Nanobody recognition of a DUF2384 domain-containing protein

The starting design is a 124-residue nanobody, modelled against a DUF2384 domain-containing protein from Parvibium lacunae. Both the structures and the binding effects described here are computed and would have to be confirmed by experiment.

Target: MRSSNLHQSMSDPIDMQEGTLMDAISILKNEYPGDEAWVNYLSVFADNLDAQDDKSQYLAVIPDKQLAAILAVKMGKNATIWFSSPCSALEKRTPKDVFENEPMGGRVLRTLLMRMPI

Starting design: QVQLQESGGGLVQTGGSLRLSCKASGRSSSFDSLAWSRQAPGKQREFVASIIYEDSGQYYSGSVKGRFTVSRDNAKETVYLQMNDLKPEDSAVYYCAARAWSFSGSEFYFHHYWGRGTQVTVSS

This is the structural model for those sequences.
């Protein structure tokens, strides 16, 4: 009798529950497309990243050079406001909190940015 | 209700020029940026150009850089895509998309709006 088939059936309740819900931050972290994809994303804006004259105001709030540069290019003056504001895509945590306190939080923000249509 | 309408597409010979327009109605004054994308038959949609309204920052894909220019006319609430030195590989449906932001309480939201597209066909 292959009663071990019941034991080996497709999934047990624990696996189903663990696969049922992931929070948005976990989804963004797990779906990070990799560092090569991030570099390619930045290359779309490369000439404009080098032209930023006043990067110090962004770095005072956004403590990562690549994030500060891309956010300044994509959002202008709203970059520092966005970084410091609760964000529904991040379960109402701020991008700052996620970057500084979430394990692999940089990947979360990179994934979020790469999914924005603009 | 926000609506975006592209216009200015058509048939043009290689080396020619076209100027696309994206006119917004409704809450267009809340937009912070607009982007152009394009989709050829059987291909994925690709980024073409964008403009950030506040500081007029302009961004281009490598395939169009130096040939295309994005610009904005605040008085007419219209964004343009000037396309010069057109090539057969530029043939596609061109779409505009606009972004707005808002707060709901203390939360920051982006809102995205899409146009219907305009056909550009470049003959060899």

Numbering is sequential along each chain. The nanobody's CDR3 lays F103, F108 and F110 across target M75, I81, W82 and M116, while H112 and framework W114 meet the target's C-terminal end. In CDR2, Y59 rests against target F45, N48 and V73. Binder E54 and K65 form salt bridges with target K77 and D47, respectively.

1. A97G/F110L, both in CDR3, is computed to be unfavorable. Binder A97 only grazes target I118, but F110 lies against target M75, W82 and M116. Leucine may cover that hydrophobic patch less fully, and glycine may loosen the loop's base. The candidate has no reliable pose, and the two effects cannot be separated.

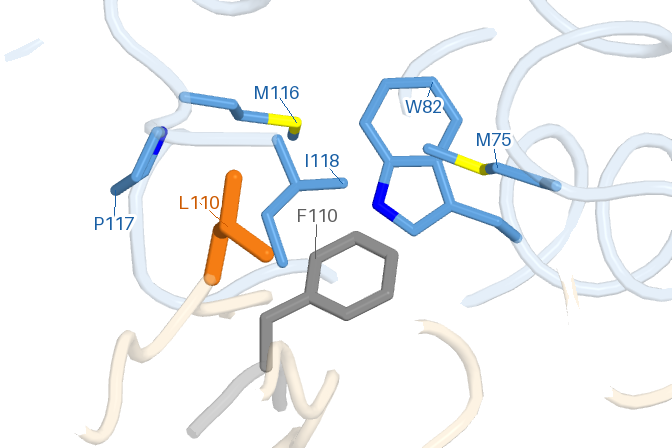
F110L overlaid on the earlier pose by target M75, W82 and M116, with the old side chain gray, the new one orange and target residues blue. In every panel, a dashed line is a polar contact in that particular model; the text counts only contacts that most of the models share.

2. D32Y/I52E/Q58L comes out behind in the prediction. Binder D32 in CDR1 brushes target N78, while I52 and Q58 in CDR2 skim target V73/K74 and N48, respectively. No dependable binding arrangement emerges, and such light original contacts do not explain why.

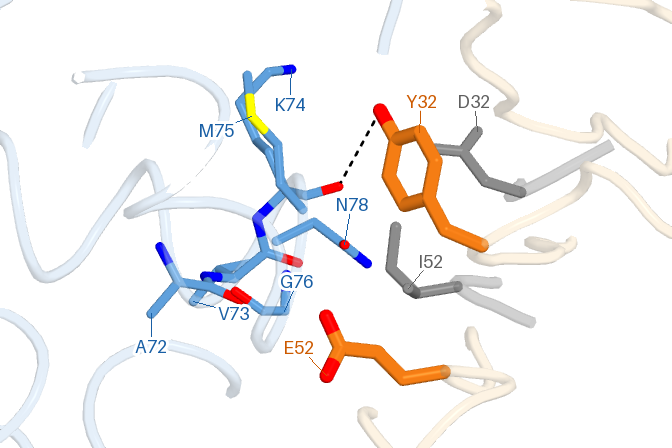
I52E and D32Y near target V73, K74 and N78.

3. With I52M/D55E/E107D, predicted affinity is lower. In CDR2, I52 is peripheral and D55 has no lasting target contact; in CDR3, E107 leans on target P86 and K92. The swaps are chemically conservative, yet the candidate's placement becomes uncertain, with no single cause evident.

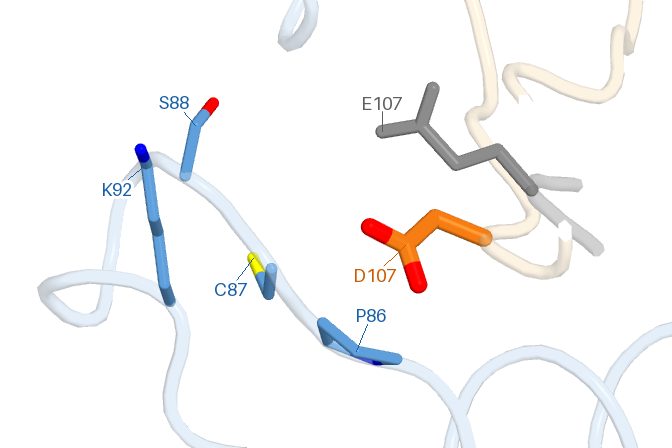
E107D beside target P86, C87, S88 and K92.

4. E107D alone leaves predicted affinity about unchanged, and is not kept. The shorter acid still meets target P86 and forms a salt bridge with target K92. The pose shifts, however: binder F103 leaves target I81, and F108 loses its backbone hydrogen bond to target P86. These losses may offset the new ion pair.

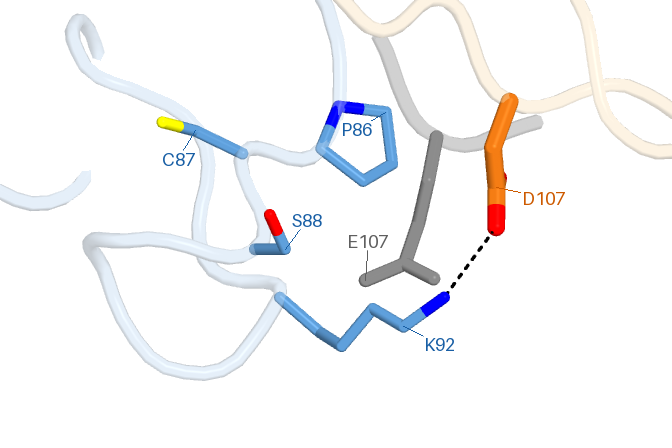
E107D with the target loop residues P86, C87, S88 and K92.

5. A98P is predicted to destabilize the complex. This alanine, near the start of CDR3, scarcely reaches target I118. Proline removes a backbone hydrogen-bond donor and restricts the chain, so the lack of a credible pose may reflect a distorted loop.

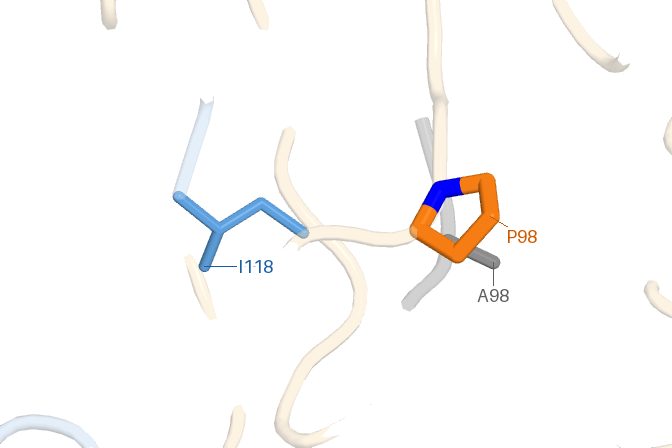
A98P superimposed on the earlier pose near target I118.

6. D55E/R99I/F103V comes out behind in the prediction and yields no trustworthy pose. D55 lies off the interface, but CDR3 R99 hydrogen-bonds to the backbone of target K74 and contacts target I118, while F103 covers target I81. Isoleucine has no side-chain donor and valine has less reach; either could matter.

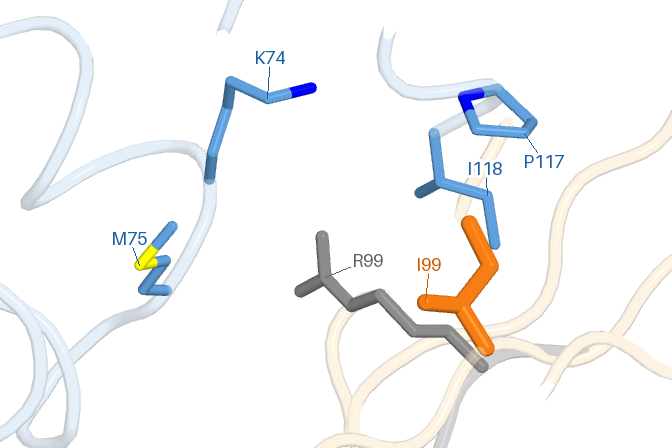
R99I placed on the earlier pose among target K74, M75, P117 and I118.

7. Q58T is computed to be favorable and enters the working design. In CDR2, threonine touches target N48 as lightly as glutamine does. The new contacts are elsewhere: binder E107 meets target C87 and S88 and hydrogen-bonds to the latter's backbone. The benefit therefore seems indirect.

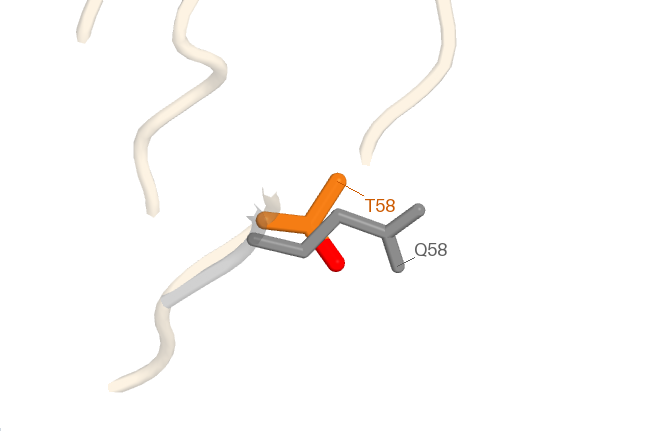
Q58T, with no target residue near enough to be drawn.

8. For A35V, predicted affinity is lower. This CDR1 alanine sits directly against target I118, and with valine the nanobody has no well-defined placement. The branched side chain may be too bulky for the available space.

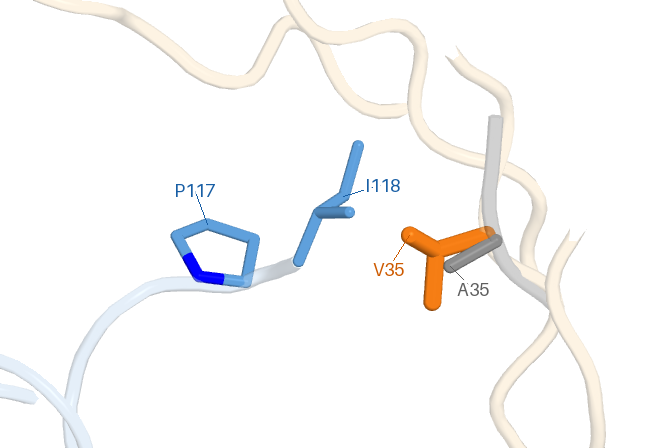
A35V overlaid on the earlier pose next to target P117 and I118.

9. I52R/E107L is predicted to stabilize the complex, and both swaps are carried forward. Where isoleucine made only glancing contact, R52 hydrogen-bonds to backbone at target A72 and V73, plausibly because arginine's long donor side chain suits carbonyls near a helix end. L107 keeps the contacts with target P86, C87, S88 and K92 but gives up the hydrogen bond, and binder E54 loses its salt bridge. Neither swap can be credited separately.

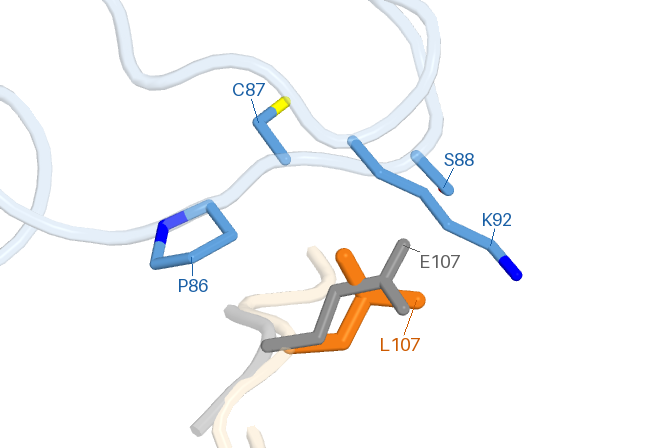
E107L against target P86, C87, S88 and K92.

10. E54P/Y59D/Y109R is computed to be strongly unfavorable, with no convincing pose. CDR2 E54 and CDR3 Y109 contact the target only lightly, whereas Y59 lies on target F45, N48 and V73. Replacing that ring with a small charged group is a plausible cause, although the proline and arginine may contribute.

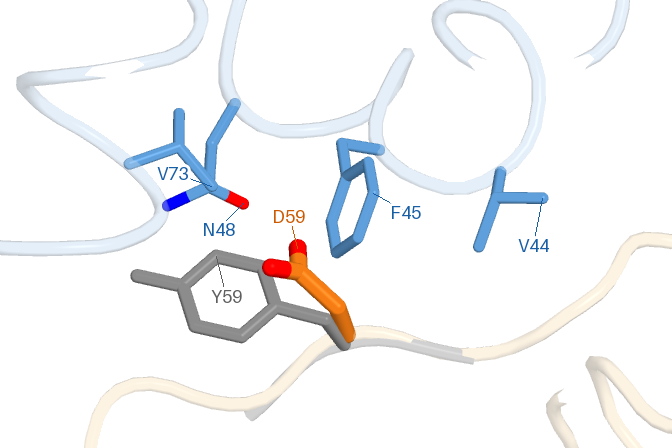
Y59D superimposed on the earlier pose by target V44, F45, N48 and V73.

11. Y109E comes out far ahead in the prediction and joins the working design. The tyrosine merely brushes target S88, while glutamate hydrogen-bonds to both its backbone and its side chain. A carboxylate can accept from an amide and a hydroxyl at once, which probably anchors CDR3 to this target loop.

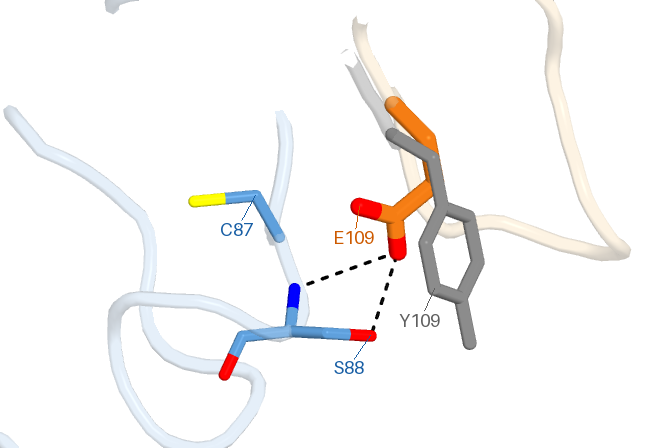
Y109E beside target C87 and S88.

12. With Y59F/E109Y, predicted affinity is much lower. F59 retains tyrosine's contacts with target F45, N48 and V73, but Y109 simply rests on target S88 without either hydrogen bond. The pose shifts, and binder A97 and H112 leave target I118. Candidate 11 suggests that losing the glutamate is the main cost; Y59F is not tested alone.

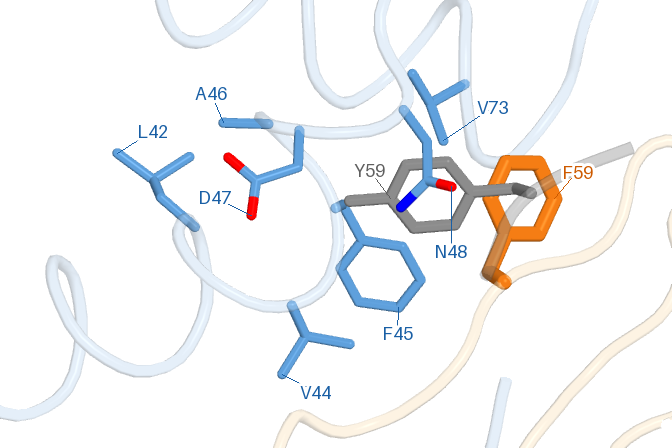
Y59F among target residues including F45, N48 and V73.

13. H112F is computed to be roughly neutral and is set aside. At the end of CDR3, phenylalanine keeps histidine's contacts with target P117 and I118, adds target Q8, M10 and M116, and makes a backbone hydrogen bond to target Q8. The broader contact brings no clear predicted gain.

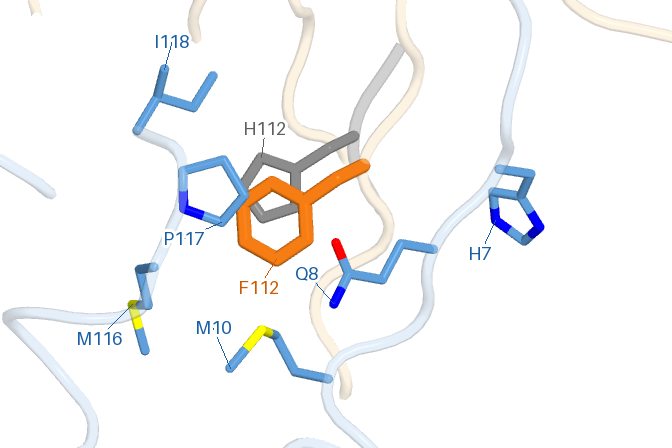
H112F with target Q8, M10, M116, P117 and I118.

14. F103Y is predicted to destabilize the complex severely. Both rings make only light contact with target I81, so local contacts explain little. Elsewhere, binder D32 and E54 lose hydrogen bonds to target N78 and K77, respectively, suggesting that the added hydroxyl disturbs how neighboring loops sit.

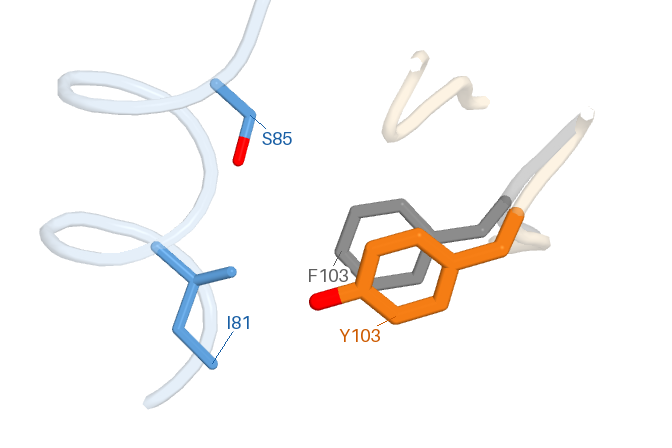
F103Y near target I81 and S85.

15. T58A/A97L/H112F comes out ahead in the prediction and becomes the working design. The backbone of A58 hydrogen-bonds to target N48, which threonine only grazed. L97 offers a larger nonpolar side chain to target I118, and F112 adds target M116 to histidine's contacts. Binder F47 now also reaches target I118. Since H112F alone is about neutral, the gain probably involves the other swaps or their combination.

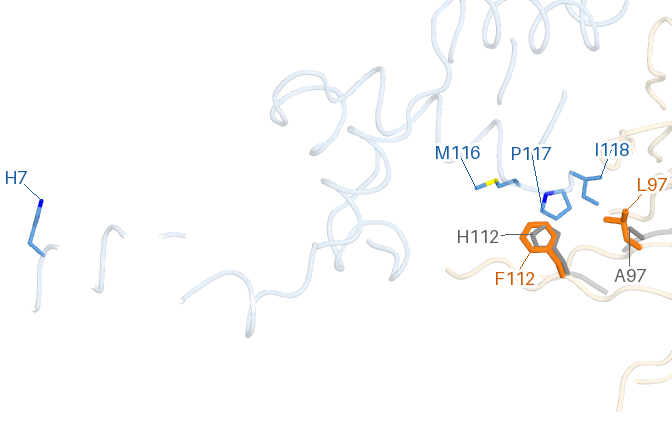
H112F and A97L around target M116, P117 and I118.

Candidate 15 is the best design overall. It differs from the start by I52R/Q58A/A97L/E107L/Y109E/H112F, and its predicted affinity is far higher, with a confidently modelled interface.

Final design: QVQLQESGGGLVQTGGSLRLSCKASGRSSSFDSLAWSRQAPGKQREFVASIRYEDSGAYYSGSVKGRFTVSRDNAKETVYLQMNDLKPEDSAVYYCLARAWSFSGSLFEFHFYWGRGTQVTVSS

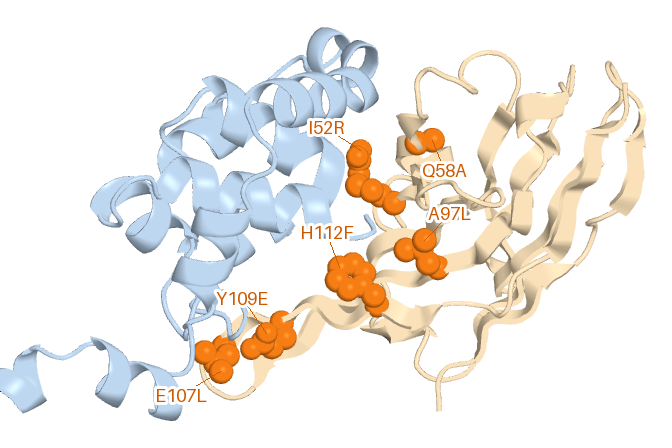
The final complex, target pale blue and binder pale orange, with side chains that differ from the start as orange spheres.

The predictions favor a hydrophobic center with polar anchors around it. Binder aromatics F108 and F110 cover target M75, I81 and W82, and Y59 covers target F45 and V73. Binder A35, F47, L97, F112 and W114 surround target M116, P117 and I118. The best-supported polar anchor is glutamate at binder 109, paired with target S88. Binder R52 and R99 supply donors to the backbone of target V73 and K74, and K65 pairs with target D47. A short side chain suits binder 58, while 107 accepts either an acid or leucine.

The predictions disfavor valine at binder 35, proline at 98, and tyrosine at 103 or 109. Shrinking binder Y59, R99 or F110 also looks risky, although that evidence comes only from combined swaps.